# Nanobody design against a Lysinibacillus HTH LytTR-type domain-containing protein

The target is an HTH LytTR-type domain-containing protein from an unclassified Lysinibacillus.

Target sequence: MQVARMELGKVVVYMVDGDWFEIKETLQELENLLGEQFVRISKSAIVNIDSIKTVKASFNGTMELYLENGYEEVISRTYRKQFKERLGVK

Starting nanobody, numbered sequentially along the chain: QVQLQESGGGLVQAGGSLRLSCKASGISIRFASMTWYRQAPGKERELVALIATDGITRTVDSVKGRFTISRDNVQNTVYLEMNNLKPEDTAVYYCNALDRATDDDYWGQGTQVTVSS

The predicted pose of the binder on its target:
């Protein structure tokens, strides 16, 4: 699993090979089930830290994530500090 | 102020096509997940299609193959191309923007689509 997203009212899990499937769990429930290599990055997404290829900071503090298979995400302002702490980055 | 303005609705015969537009102002849709919803009279609002910030799209089964969502970040506009329209597609169509940088979401006022048999 590289990233989980809230899409069209459902949690969708995107896999390393490009496959995806819907699950019945909420993002909160999924976050509680997943290990420390997964981090909540917004109200609508959880990302696998091991899948992150690049982190870029935009103007005004917006942080962009680029994942191994071309998935892209945005870290919301509220989750930015938690994300940096999880990665051990200042 | 953030505003979403839908347009392109109207009356169309079954089998016809329409293209809805949702123009945003006050935010850049580049960092937003954009979603179309619809609501028929007396029914709950339902999801139709989503386009993520990286361009990945998803559509509900009832419109799969008939509706296509797309975005133009330069024009700050999201589109819903609707083909082979059916009377059950009759609804008010709403645009939603989830700003991924703030986790705030915004709604348009809606545009009416009416499909006659």
């Amino acid at each position: 699993m590289q990233v989980a997203r809230m899409e069209l009212g459902k949690v969708v899990v995107y896999m390393v090979d490009g496959d995806w499937f819907e699950i019945k769990e909420t993002l909160q429930e999924l976050e509680n089930l997943l290990g420390e290599q997964f981090v909540r990055i917004s109200k609508s997404a959880i990302v696998n830290i091991d899948s992150i290829k690049t982190v870029k900071a935009s103007f005004n503090g917006t942080m962009e994530l680029y994942l191994e298979n071309g998935y892209e995400e945005v870290i919301s302002r509220t989750y930015r500090k938690q994300f940096k702490e999880r990665l051990g980055v200042k | 102020q953030v505003q979403l303005q839908e347009s392109g609705g109207g009356l169309v015969q079954a089998g016809g096509s329409l293209r809805l537009s949702c123009k945003a102002s006050g935010i850049s849709i580049r960092f937003a997940s954009m979603t179309w919803y619809r609501q028929a009279p007396g029914k709950e609002r339902e999801l139709v299609a989503l386009i993520a910030t990286d361009g990945i799209t998803r559509t509900v089964d009832s419109v799969k193959g008939r509706f296509t969502i797309s975005r133009d970040n330069v024009q700050n506009t999201v589109y819903l191309e609707m083909n082979n329209l059916k009377p059950e597609d009759t609804a008010v169509y709403y645009c939603n923007a989830l700003d991924r940088a703030t986790d705030d979401d915004y709604w348009g006022q809606g545009t009416q689509v009416t499909v006659s048999s």

Every structure and every statement about binding here comes from computation, and none from experiment.

## Trial 1: R100M

R100M, in the binder's CDR3, is a predicted loss against the starting design, which remains the baseline. R100 forms a salt bridge with target E73, hydrogen-bonds to S44 and rests against V74. With methionine, the model cannot place the nanobody reliably. The new side chain is long but uncharged, which suggests that this site needs a polar, positive tip.

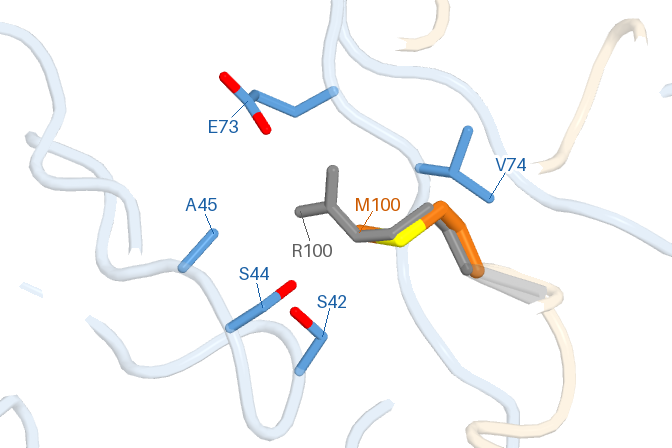
R100M near target S44, E73 and V74, with the old side chain in gray, the new one in orange and target residues in blue. Throughout, dashed lines are the polar contacts of just the one model drawn; a bond that most other predictions lack is treated as absent in the text.

## Trial 2: L50V

The CDR2 substitution L50V is predicted to bind better and becomes the baseline. Valine lies against target E7 and L8, just as leucine does, and binder I56 gains a contact with target Y14. The shorter side chain may let CDR2 settle closer without giving up its hydrophobic contact.

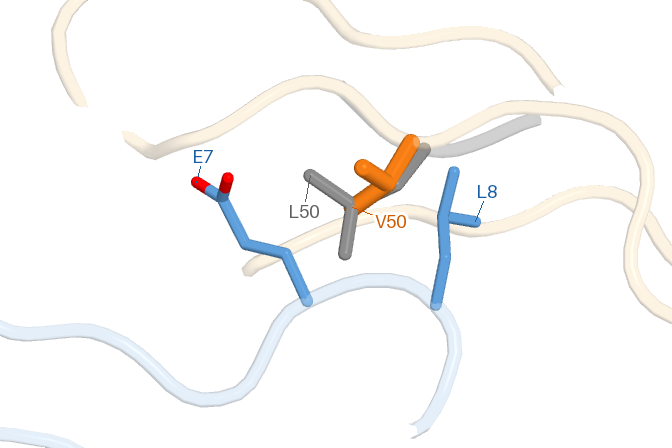
L50V beside target E7 and L8.

## Trial 3: T53V

T53V, in CDR2, is superior by the score and joins L50V in the baseline. Threonine only grazes target E72 and E73, whereas valine packs against E72. The swap replaces a hydroxyl with a methyl of similar size, which probably suits the aliphatic stem of the glutamate.

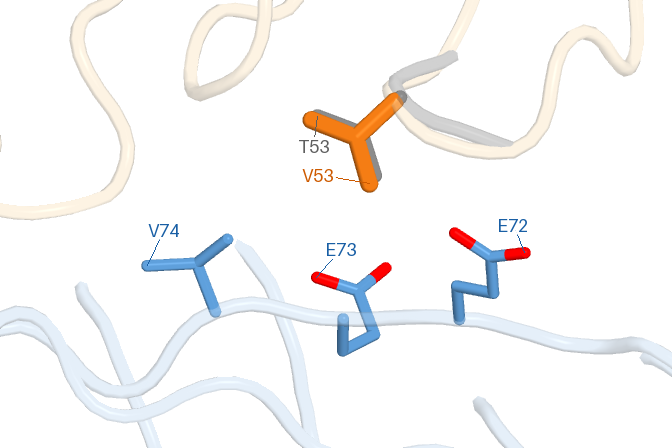
T53V with target E72, E73 and V74.

## Trial 4: I56V

With I56V in CDR2, the design is less likely to bind, by the model, so I56 stays. Isoleucine touches both Y14 and Y71 of the target, while valine keeps only Y14. The extra carbon of isoleucine appears to provide the reach needed to span these aromatic rings.

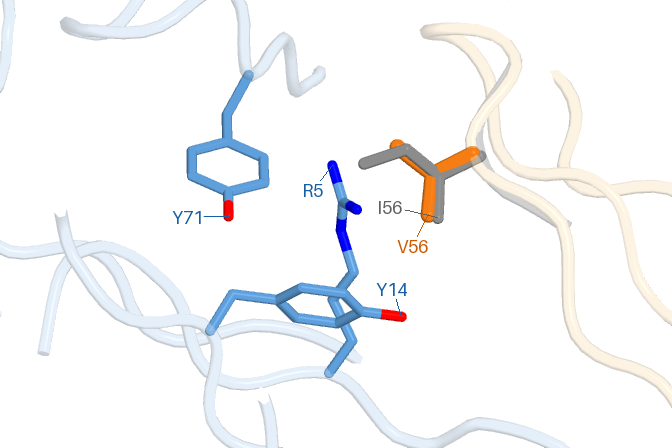
I56V among target R5, Y14 and Y71.

## Trial 5: A101M

A101M, in CDR3, is inferior by the score and is dropped. The backbone of A101 hydrogen-bonds to the backbone of target R77. Methionine preserves that bond and adds packing against target T62 and V74, so the contacts alone do not explain the loss. A long, flexible side chain may cost more to accommodate here than it returns.

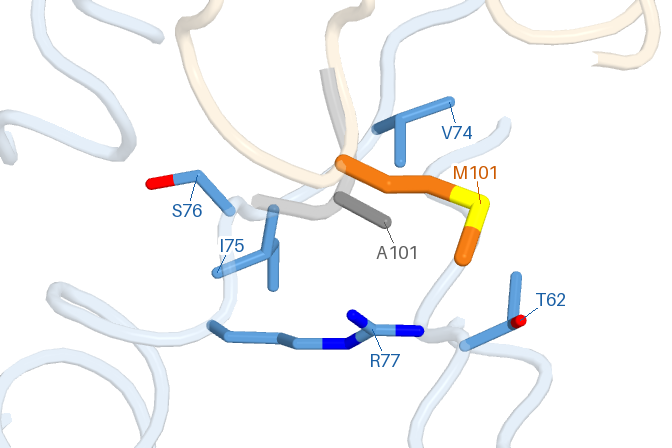
A101M near target T62, V74 and R77.

## Trial 6: T35L

The CDR1 substitution T35L brings a large predicted loss, and the baseline keeps T35. Threonine brushes target L8, but leucine makes no consistent contact with the target. Elsewhere, binder R100 gains a hydrogen bond to the backbone of target S44, and binder R58 stops packing against target E7. These shifts hardly account for so large a drop. The bulkier side chain may disturb the nanobody's own packing.

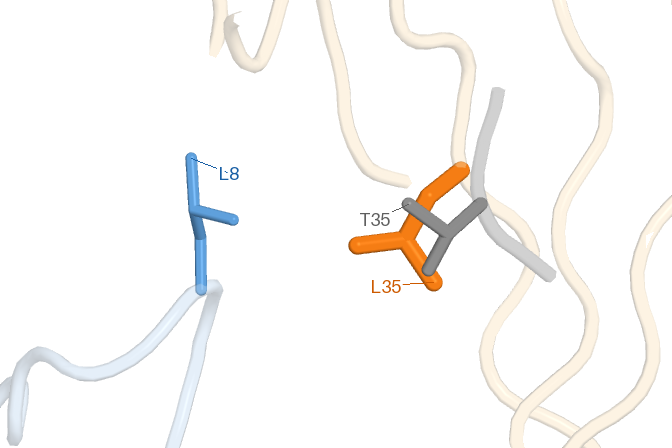
T35L and target L8.

## Trial 7: D54Q

D54Q, in CDR2, is predicted to bind far worse and is not kept. D54 forms a salt bridge with target R5, hydrogen-bonds to the backbone of E72 and sits against Y71 and E72. The glutamine variant has no dependable binding arrangement. Being neutral and longer, glutamine cannot form the salt bridge and probably fits the backbone hydrogen bond poorly.

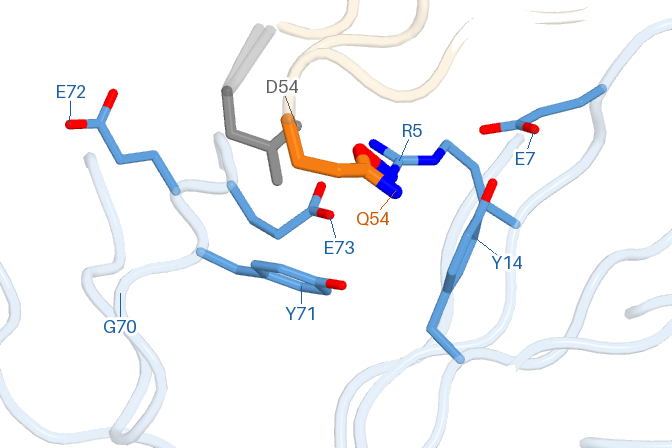
D54Q near target R5, Y71 and E72.

## Trial 8: R100K

R100K, in CDR3, gives a predicted gain and is carried forward with L50V and T53V. Lysine retains the salt bridge to target E73, the hydrogen bond to S44 and the packing on V74. Binder R58 loses its packing against target E7 but keeps the salt bridge to it. Together with R100M, this points to a need for positive charge at position 100. The contacts do not show why lysine is preferred over arginine.

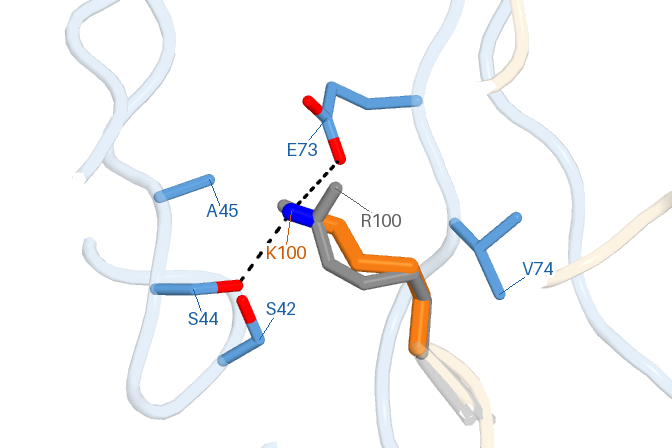
R100K with target S44, E73 and V74.

## Trial 9: F31Y

F31Y, in CDR1, leaves predicted binding about the same, and the baseline retains F31. Both rings lie against target T62, E64 and V74, and tyrosine adds a hydrogen bond to E64. That bond may merely replace ones the groups would otherwise make with water, leaving the ring as the useful part.

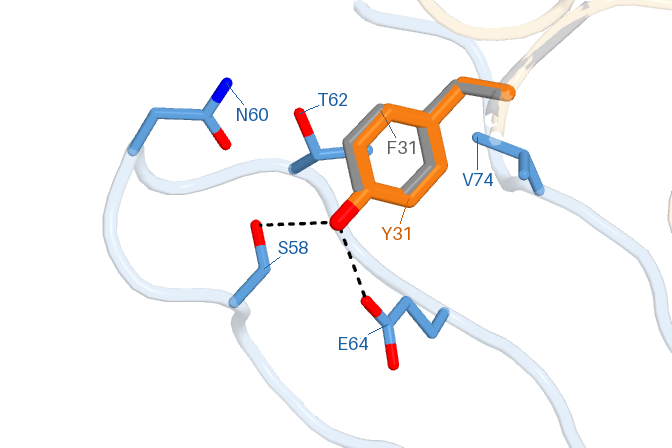
F31Y beside target T62, E64 and V74.

## Trial 10: I56V

I56V in CDR2, now on the baseline containing K100, is a predicted loss and is discarded. As in trial 4, valine holds on to target Y14 but loses Y71. The repeat supports the idea that this position needs enough length to reach both tyrosines.

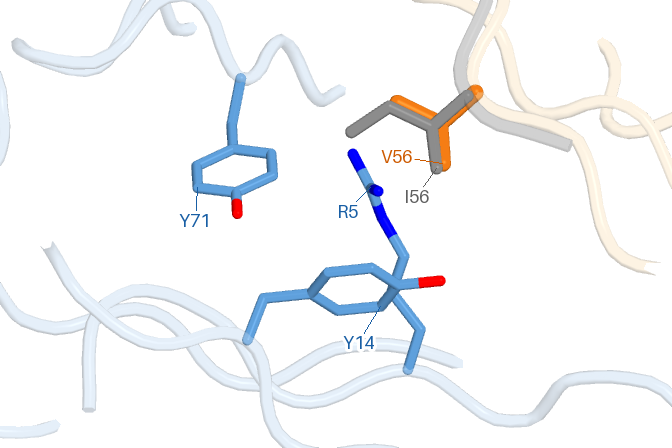
I56V with target R5, Y14 and Y71.

## Trial 11: R30H

The CDR1 substitution R30H is roughly level by the score, so R30 stays. Arginine forms a salt bridge with target E64 but also sits near the positive charge of target K56. Histidine makes a hydrogen bond to E64 and avoids that pairing of like charges. Weaker attraction and reduced repulsion may cancel out.

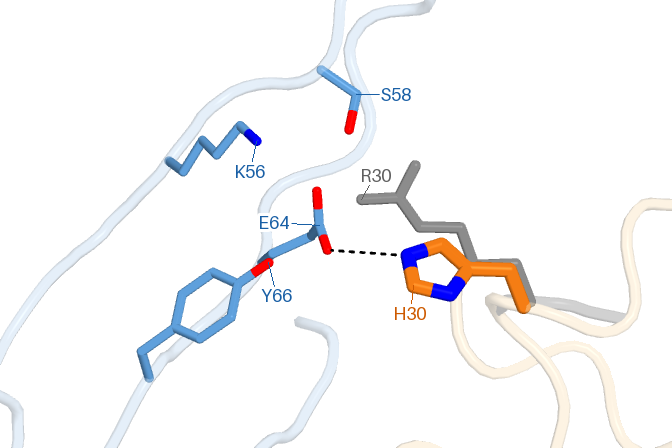
R30H near target K56 and E64.

## Trial 12: T102I

With T102I in CDR3, the design is about as likely to bind, by the model, and the baseline is unchanged. Threonine only skims target S76 and R77, and isoleucine makes no lasting contact. This side chain seems to contribute little to the interface, so extra hydrophobic surface finds no use.

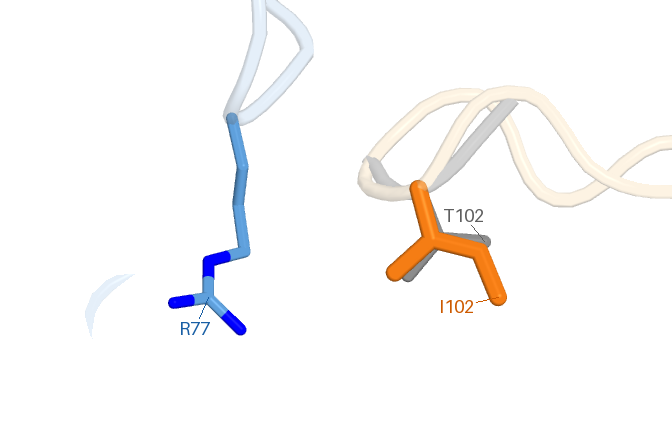
T102I and target R77.

## Trial 13: A101S

A101S, in CDR3, makes no appreciable difference to predicted binding and is not adopted. Serine keeps the backbone hydrogen bond to target R77 and adds no contact. Alongside A101M, this suggests that position 101 works through its main chain and is best served by a small side chain.

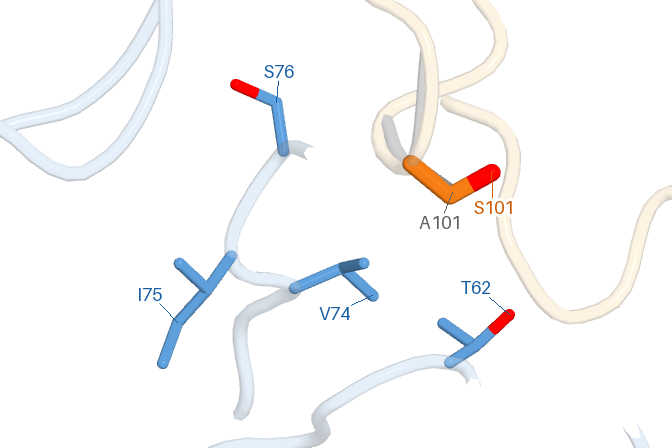
A101S near target T62, V74, I75 and S76.

## Trial 14: L98W

L98W, in CDR3, is far inferior by the score, and L98 stays. Leucine has only a glancing contact with target S44. In the tryptophan variant the nanobody binds in a different modelled orientation, with W98 against target K81, K84 and E85. The large ring may be incompatible with the original arrangement, and its new contacts evidently do not make up for the move.

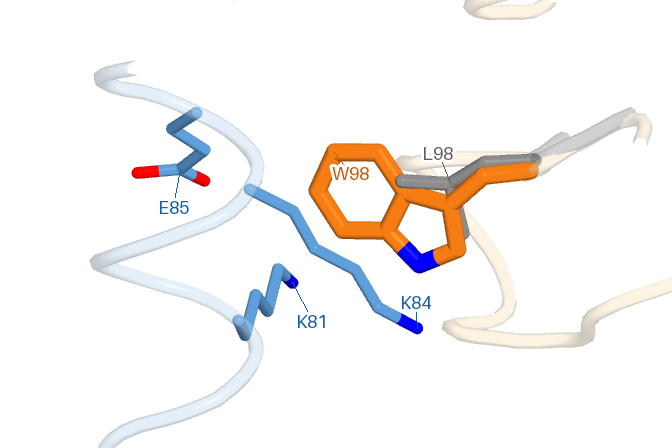
L98W with target K81, K84 and E85, the old binder laid onto the new pose.

## Trial 15: L98K

The CDR3 substitution L98K is predicted to bind worse and is set aside. Lysine, like leucine, just brushes target S44, so the contacts offer no explanation. Since tryptophan also fares poorly, a medium-sized hydrophobic residue here may help hold CDR3 in shape.

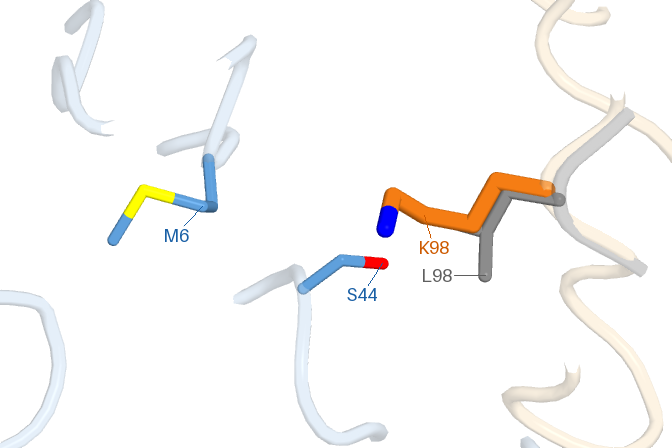
L98K near target M6 and S44.

## Trial 16: R58F

R58F, in CDR2, makes the design much less likely to bind, by the model, and the baseline keeps R58. Arginine forms salt bridges with target E7 and E22 while lying against L8, V12 and W20. With phenylalanine, no trustworthy complex emerges. A ring could suit the hydrophobic residues, but it cannot pair with the glutamates, so the site probably needs charge as well as packing.

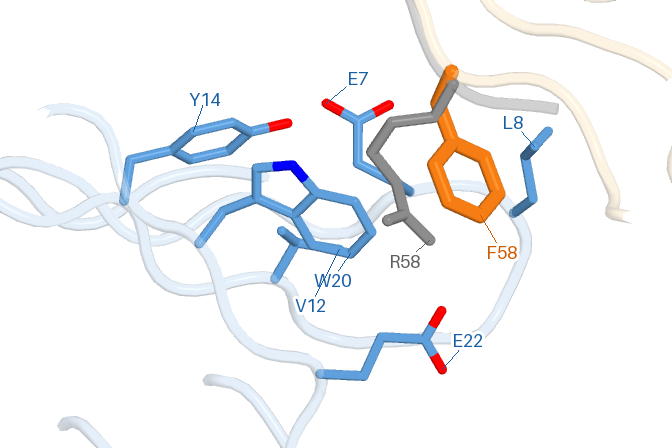
R58F among target E7, L8, V12, W20 and E22.

## Trial 17: D103V

D103V, in CDR3, produces a large predicted loss and is not carried forward. D103 nestles against target S42 and K43 and hydrogen-bonds to the K43 backbone and to S76. Valine retains only a faint contact with S76. Its side chain cannot accept hydrogen bonds, which likely leaves this polar site without a partner.

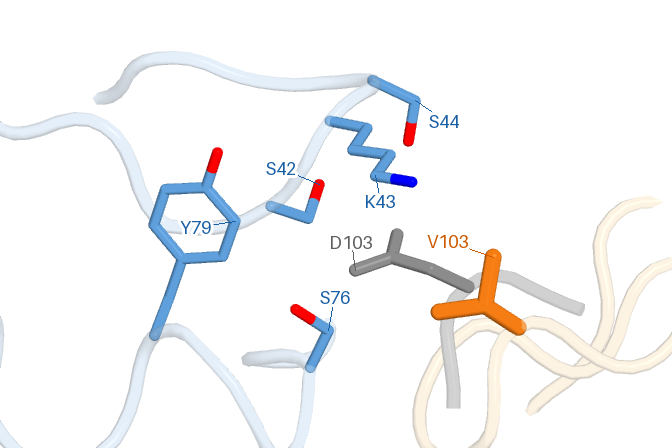
D103V near target S42, K43 and S76.

## Trial 18: D103W

The CDR3 substitution D103W is predicted to bind far worse, so D103 remains. The model finds no convincing placement for this variant, whereas aspartate hydrogen-bonds to the backbone of target K43 and to S76. Both a small and a large hydrophobic replacement fare badly, which suggests that the missing carboxylate matters more than size alone.

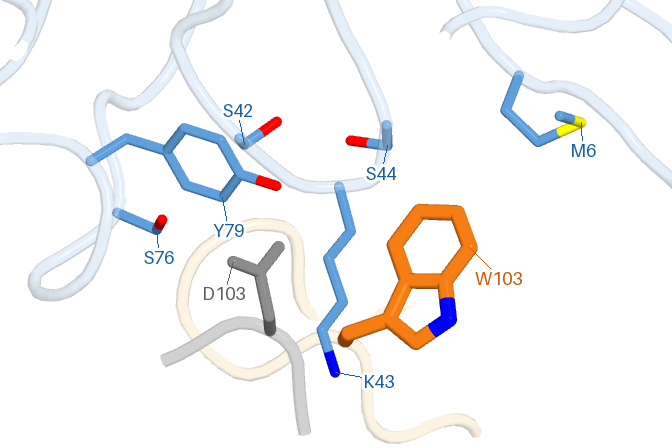
D103W with target S42, K43 and S76.

## Final design

The best design carries L50V, T53V and R100K. It is predicted to bind far better than the starting nanobody, and its interface is modelled with confidence.

Final sequence: QVQLQESGGGLVQAGGSLRLSCKASGISIRFASMTWYRQAPGKERELVAVIAVDGITRTVDSVKGRFTISRDNVQNTVYLEMNNLKPEDTAVYYCNALDKATDDDYWGQGTQVTVSS

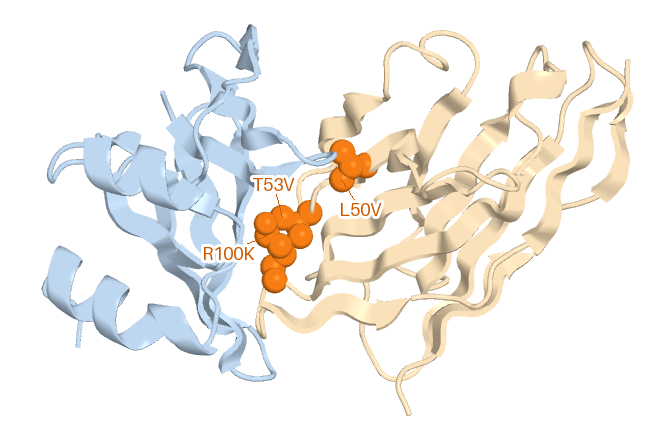
The final complex, with the target in pale blue, the binder in pale orange and the side chains that differ from the start as orange spheres.

## What the target wants from a binder

The predictions favor charged anchors matched to their target partners. Binder R58 pairs with target E7 and E22, D54 with R5, and K100 with E73, where lysine outperforms arginine. Binder D103 supplies a compact hydrogen-bond acceptor for the backbone of target K43 and for S76. Every uncharged replacement tried at these positions is a predicted loss.

Around the anchors, the model favors aliphatic side chains of the right size in CDR2: valine at 50 against target E7 and L8, valine at 53 against E72, and isoleucine at 56 across Y14 and Y71. Framework L47 also touches target L8, though it is untested. Binder position 31 accepts phenylalanine or tyrosine over target T62, E64 and V74, and position 101 does best with a small residue whose backbone bonds to target R77. Positions 30 and 102 tolerate the substitutions tried.

The predictions argue against neutralizing an anchor, shortening I56, or enlarging A101 to methionine. They also favor leaving T35 and L98 alone, even though both make little contact with the target. An added contact is not enough to predict better binding, and every gain here comes from a modest change in size or chemistry.